Student: The starting design is a 64-residue minibinder against the Haemophilus sulfur relay protein TusB/DsrH.

Target: MLYTFSQAHYSVAELNHWFAGLTADDAVVLWQDGVYLPLHHPTLLPLSGIKLFALEPDVRARGLLERYTELAIEVIDYPALVSVSETYFPQIAL

Starting binder: RAYIFDNGDFTDEEAEEILELAKEKFPELVEAVRSIPDPAERRRKMLRLAGMLYAVLEAEKSSQ

Folding the sequences together gives this model.
Amino acid sequence: MLYTFSQAHYSVAELNHWFAGLTADDAVVLWQDGVYLPLHHPTLLPLSGIKLFALEPDVRARGLLERYTELAIEVIDYPALVSVSETYFPQIAL
Amino acid sequence: RAYIFDNGDFTDEEAEEILELAKEKFPELVEAVRSIPDPAERRRKMLRLAGMLYAVLEAEKSSQ
């Protein structure tokens, strides 16, 4: 299953709800304002054993590239995002 | 609000319409899928991407 997070602000309860069900067959994508999530919730992200991606153009546009160099989160381009969206399904957009 | 998208939620025509609406905001993402040379791969990725784009466009309408 693909979980896409597009907003900067989610409650800890919401994040715990979605993260509790993740397995190795799932992936998480942070894009749009969702690229702020690791900064807002440093104790919940990155996720151990889970495919976790952030969209590089959104990270760059918000000035977060340097912050992301210290994170265990794979930063991907647009073609890679398209491929991830095919590999993991169904999609839950958050 | 969570949006759940499955295979077959959009016809090919609906997915193309969503990509056209999204093109103004996400031109590089739309171009990335539309420039895939293999027609079968392009179609599969277009249908998946349409769900992601639809959810963002719908969320923006709801927050206005």

How does it sit on the target?

Tutor: Every structure and binding effect here is a model prediction, not an experimental finding. The binder's strand pairs with the target's, with backbone hydrogen bonds from binder Tyr3 to target Ala93 and from binder Phe5 to target Gln91. Its second helix lies against target Tyr78, Leu81 and Val82. Its third helix brings Arg44, Lys45 and Arg48 to target Glu86, and Met52 and Val56 to target Trp31. This design is the template until a trial improves on it.

Student: Weaker or stronger: the binder with Lys45 to Arg?

Tutor: Much weaker, by prediction. Binder Lys45 rests against target Val82 and forms a salt bridge with target Glu86. Arginine keeps the charge, so its broader tip may be the difficulty, but the variant cannot be placed reliably enough to tell.

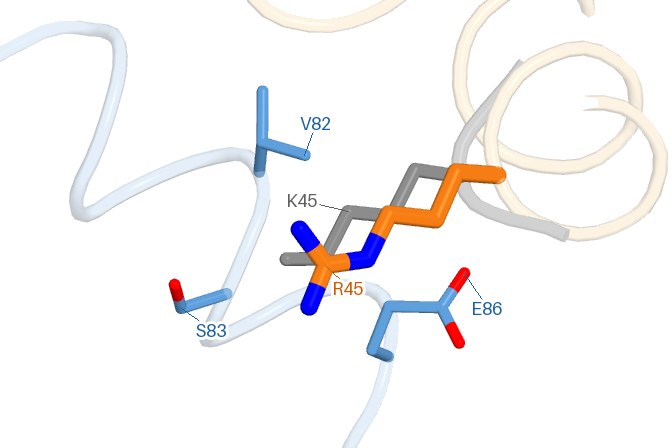
Binder Lys45 to Arg beside target Val82, Ser83 and Glu86, with the old side chain gray, the new orange and target residues blue. These views use one predicted model apiece and draw its polar contacts as dashes; the text counts only contacts that most of the models share.

Student: Do Tyr3 to Glu, Lys45 to Val and Val56 to Asn render the binder less effective?

Tutor: Yes, predicted binding is weaker, and the pose is uncertain. Valine cannot form binder Lys45's salt bridge, glutamate generally suits strands less than tyrosine, and asparagine offers target Trp31 less nonpolar surface. Any of these could contribute.

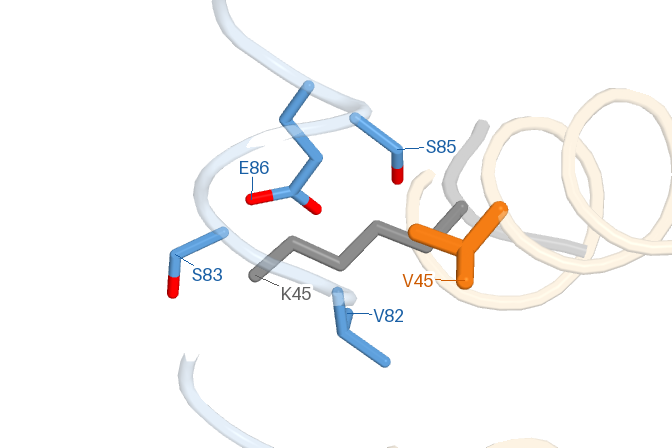
Binder Lys45 to Val, with target Val82, Ser83, Ser85 and Glu86.

Student: Relative to the template, is the Tyr3 to Gly variant a tighter or a looser binder?

Tutor: Far looser in the prediction, with no dependable placement. Binder Tyr3 bonds to target Ala93 through its backbone, which glycine could also do. Glycine's flexibility, however, probably makes the strand harder to hold in shape.

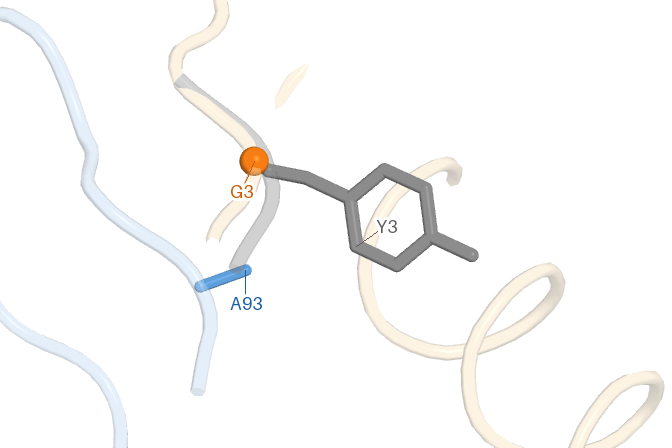
Binder Tyr3 to Gly, with target Ala93.

Student: Do Leu47 to Ile, Gly51 to Leu and Met52 to Ser make this a weaker binder?

Tutor: Yes, it is expected to be much weaker. In the binder's third helix, Leu47 has no lasting target contact, Gly51 grazes target Gln91, and Met52 nestles among target Thr4, Trp31 and Leu81. Serine may leave a hollow and leucine may crowd the interface, but the new pose is unresolved and the effects cannot be separated.

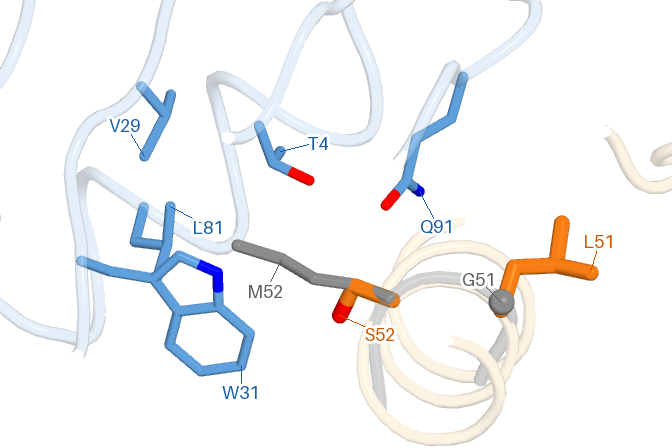
Binder Met52 to Ser and Gly51 to Leu, laid onto the template's pose, with target Thr4, Val29, Trp31, Leu81 and Gln91.

Student: Claim: the variant with Glu28 to Trp, Arg44 to Tyr and Met52 to His is a better binder than the template. Agree or disagree?

Tutor: Disagree; modelled binding is far worse. Binder Glu28 lies against target Tyr78, where tryptophan adds bulk. Tyrosine gives up binder Arg44's salt bridge to target Glu86, and histidine replaces flexible methionine with a polar ring. No trustworthy pose emerges, and no single edit can be blamed.

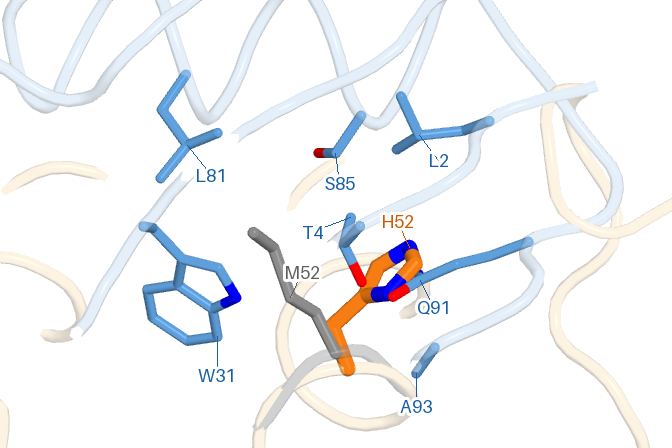
Binder Met52 to His, laid onto the template's pose, with target residues including Thr4, Trp31 and Leu81.

Student: Would the Asp6 to Leu variant be preferred over the template for engaging the target?

Tutor: No, the template is predicted to bind better. Binder Asp6, in the loop after the strand, touches target Pro90. Leucine might seem a good partner for proline, but aspartate often stabilizes turns, which may matter more here. Leucine's own contacts are uncertain.

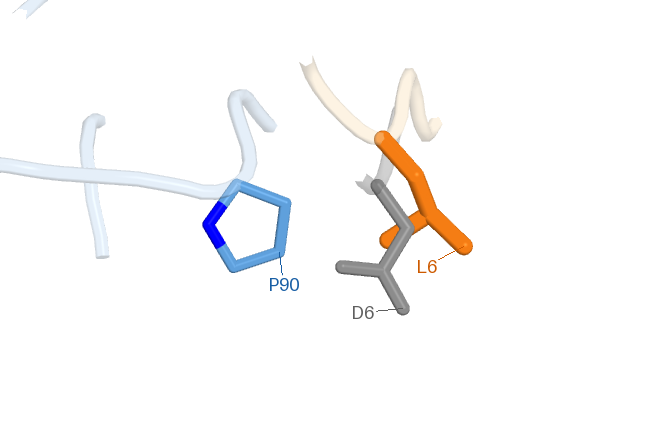
Binder Asp6 to Leu, with target Pro90.

Student: Weaker or stronger: the binder with Arg1 to Tyr, Leu29 to Met and Leu49 to Lys?

Tutor: Weaker, as computed, and without a settled pose. Binder Arg1 only brushes the target's last two residues, binder Leu29 presses on target Tyr78 and Leu81, and binder Leu49 skims target Val82 and Ser85. Lysine's charge near that nonpolar patch could be costly, though the other edits may also matter.

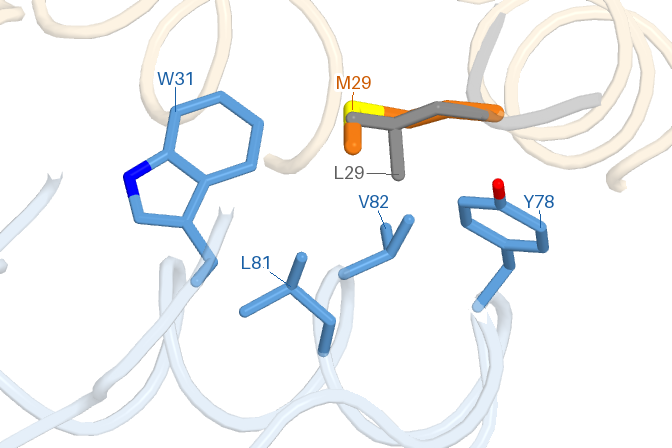
Binder Leu29 to Met, laid onto the template's pose, with target Trp31, Tyr78, Leu81 and Val82.

Student: Does Leu29 to Ile alone render the binder less effective?

Tutor: Yes, less effective in the prediction. Isoleucine matches leucine's size but branches nearer the backbone, which may suit the second helix, or the fit against target Tyr78 and Leu81, less well. There is no reliable pose to confirm either.

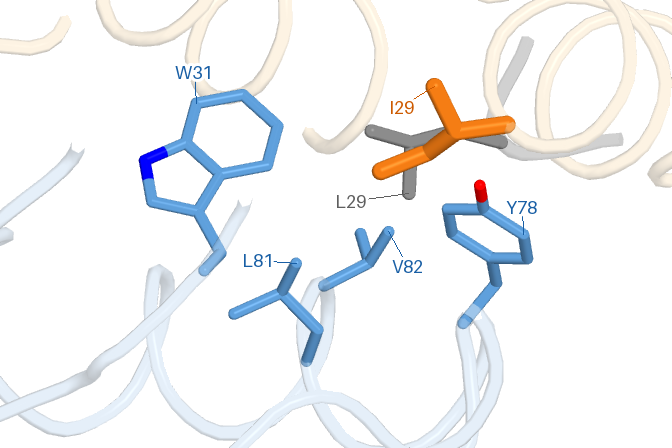
Binder Leu29 to Ile, with target Trp31, Tyr78, Leu81 and Val82.

Student: Is the Glu28 to Ile variant a tighter or a looser binder than the template?

Tutor: Looser, as modelled, with its placement in doubt. Binder Glu28 lies against target Tyr78, and glutamate can offer a ring its carbon stem while leaving its charge in water. Isoleucine is more hydrophobic but may lack that reach.

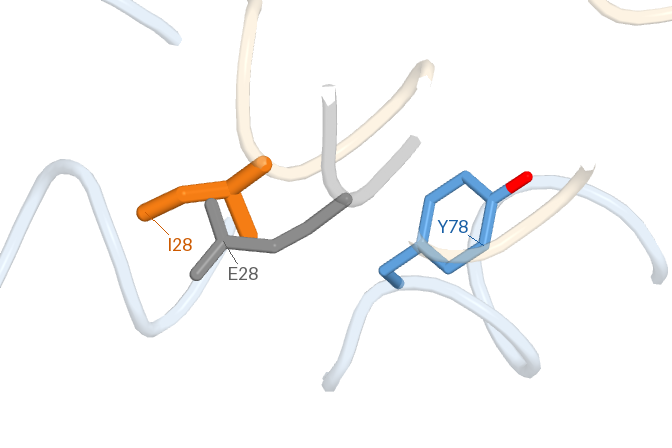
Binder Glu28 to Ile, with target Tyr78.

Student: Does Glu28 to Asp make this a weaker binder?

Tutor: Yes, it is predicted to be weaker, and its contacts are unclear. Aspartate keeps the charge but is one carbon shorter. Together with isoleucine, this suggests that glutamate's reach toward target Tyr78, or its preference for helices, is what counts.

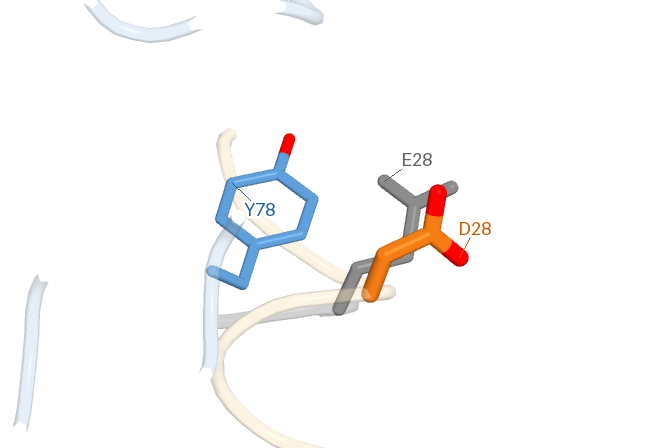
Binder Glu28 to Asp, with target Tyr78.

Student: Claim: the Leu53 to Lys variant binds better than the template. Agree or disagree?

Tutor: Disagree; it is expected to bind far worse. Binder Leu53, in the third helix, hardly meets target Trp31, and the variant has no clear pose, so contacts do not explain so large a loss. Perhaps lysine's charge disturbs the binder's own packing.

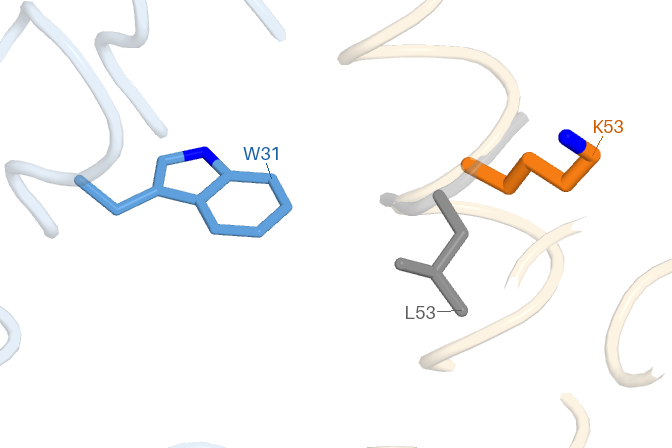
Binder Leu53 to Lys, laid onto the template's pose, with target Trp31.

Student: Would the Ala59 to Phe variant be preferred over the template?

Tutor: Yes, predicted binding is far better. Binder Ala59, late in the third helix, makes no consistent target contact, whereas phenylalanine reaches target Ala93 and Leu94. The ring probably covers nonpolar surface that alanine is too short to reach. This variant becomes the template.

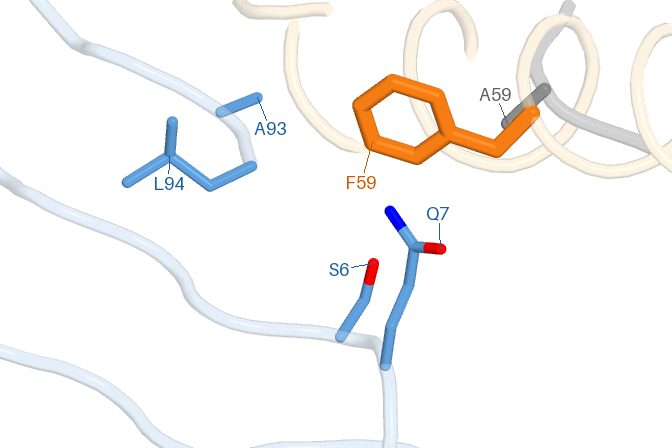
Binder Ala59 to Phe, with target Ser6, Gln7, Ala93 and Leu94.

Student: Weaker or stronger: that binder with Ile4 to Glu?

Tutor: Neither; computed binding is about the same. Ile4, in the binder's strand, lightly touches target Gln91 and Ile92, while glutamate settles against target Ile92. That contact brings no clear gain, so the template keeps isoleucine.

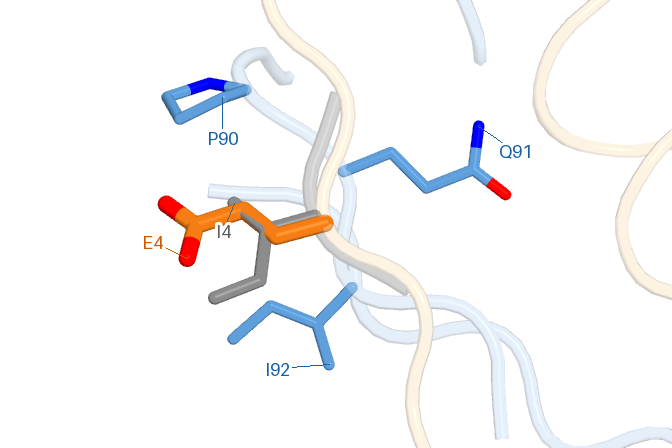
Binder Ile4 to Glu, with target Pro90, Gln91 and Ile92.

Student: Do Val33 to Ile, Lys45 to His and Leu49 to His render the binder less effective?

Tutor: Yes, far less effective by prediction. Binder Val33 and Lys45 both meet target Val82, while binder Leu49 grazes target Ser85. Histidine is mostly neutral, so the salt bridge from position 45 is probably lost, and the new side chains may fit poorly. The pose is uncertain, as is each edit's share.

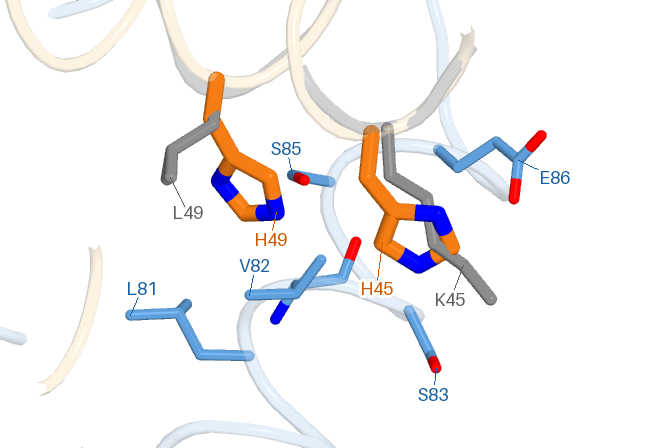
Binder Lys45 to His and Leu49 to His, laid onto the template's pose, with target Leu81, Val82, Ser83, Ser85 and Glu86.

Student: With Tyr3 to Trp, Phe26 to Leu and Ala32 to Gly, is the binder tighter or looser than the template?

Tutor: Much looser, as modelled, and it cannot be placed with confidence. Binder Tyr3 pairs with target Ala93, Phe26 in a binder loop meets target Trp31 and Gln32, and binder Ala32 touches target Tyr78. A bulkier strand residue, a lost aromatic ring or a glycine loosening the second helix could each hurt.

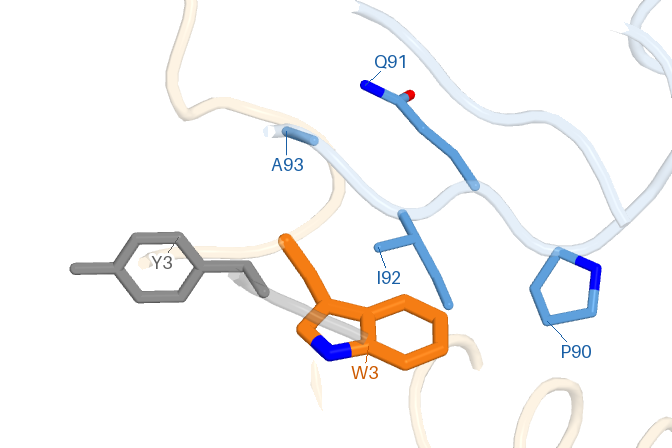
Binder Tyr3 to Trp, with target Pro90, Gln91, Ile92 and Ala93.

Student: Does Val56 to Leu make this a weaker binder?

Tutor: Yes, much weaker in the prediction. Leucine keeps valine's contact with target Trp31 and adds target Gln32, while binder Phe5 gains packing against target Gln91. However, binder Phe26 loses target Trp31, and binder Met52 loses target Thr4. The longer side chain seems to displace its neighbors.

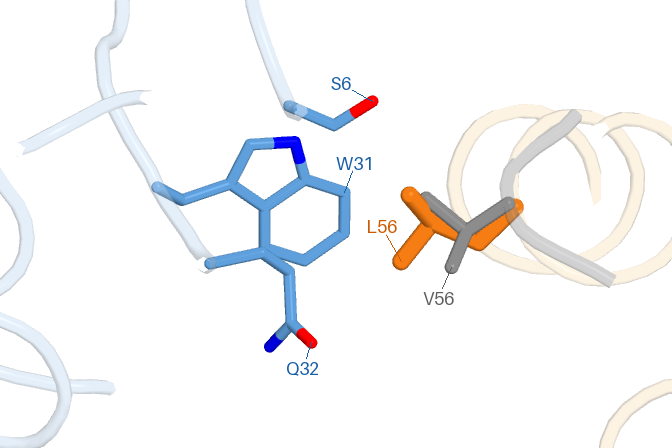
Binder Val56 to Leu, with target Ser6, Trp31 and Gln32.

Student: Claim: the variant with Glu17 to Ala, Phe26 to Trp and Val56 to Thr binds better than the template. Agree or disagree?

Tutor: Agree; it is predicted to bind far better, and becomes the template. Binder position 17, in the first helix, has no lasting target contact before or after. Binder Trp26 still meets target Trp31 but gives up target Gln32, and binder Thr56 stays against target Trp31. Elsewhere, binder Ala32, Lys45 and Leu53 gain contacts with target Pro79, Ser83 and Trp31 respectively, while binder Asp6 leaves target Pro90. A larger ring near a valine-shaped threonine may seat the helices better, but no edit can take the credit alone.

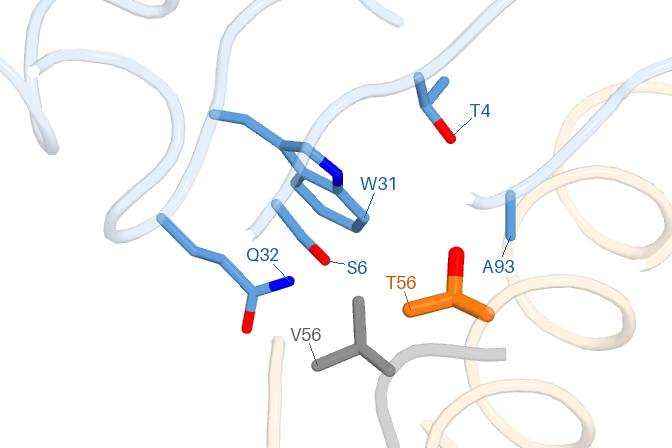
Binder Val56 to Thr, with target Thr4, Ser6, Trp31, Gln32 and Ala93.

Student: Which design is best overall?

Tutor: The one carrying Glu17 to Ala, Phe26 to Trp, Val56 to Thr and Ala59 to Phe. It is predicted to bind far better than the start, with a confidently modelled interface.

Final binder: RAYIFDNGDFTDEEAEAILELAKEKWPELVEAVRSIPDPAERRRKMLRLAGMLYATLEFEKSSQ

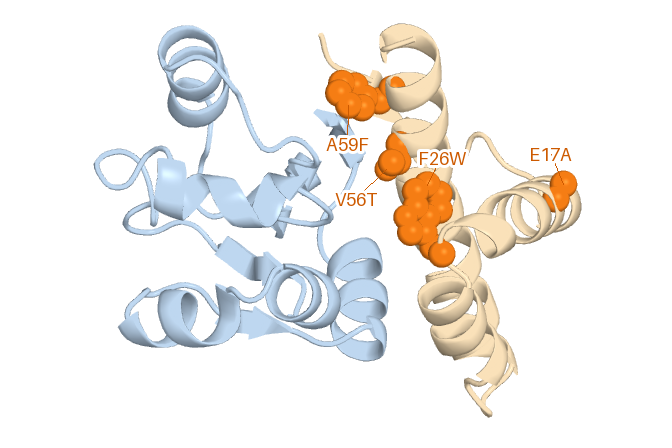
The final complex, with the target pale blue, the binder pale orange and side chains that differ from the start as orange spheres.

Student: What does this target want from a binder?

Tutor: The predictions favor a binder strand whose Tyr3 and Phe5 pair through the backbone with target Ala93 and Gln91, plus basic side chains at binder positions 44, 45 and 48 around target Glu86, with lysine at 45. They favor flexible, nonpolar Met52 at the center of the binder's face, and binder Glu28, Leu29 and Val33 along the target helix bearing Tyr78 and Val82.

The clearest single predicted gain is an aromatic ring at binder position 59, reaching target Ala93 and Leu94. Around target Trp31, the best design has a large aromatic at binder position 26, leucine at 53 and a compact branched residue at 56, though Trp26 and Thr56 are supported only as part of a combination.

On the binder, the predictions argue against glycine at 3, leucine at 6, isoleucine at 28 and lysine at 53. Even mild-looking edits, namely Glu28 to Asp, Leu29 to Ile, Lys45 to Arg and Val56 to Leu, weaken predicted binding, which suggests that side chains here need the proper length and shape as well as suitable charge or hydrophobicity.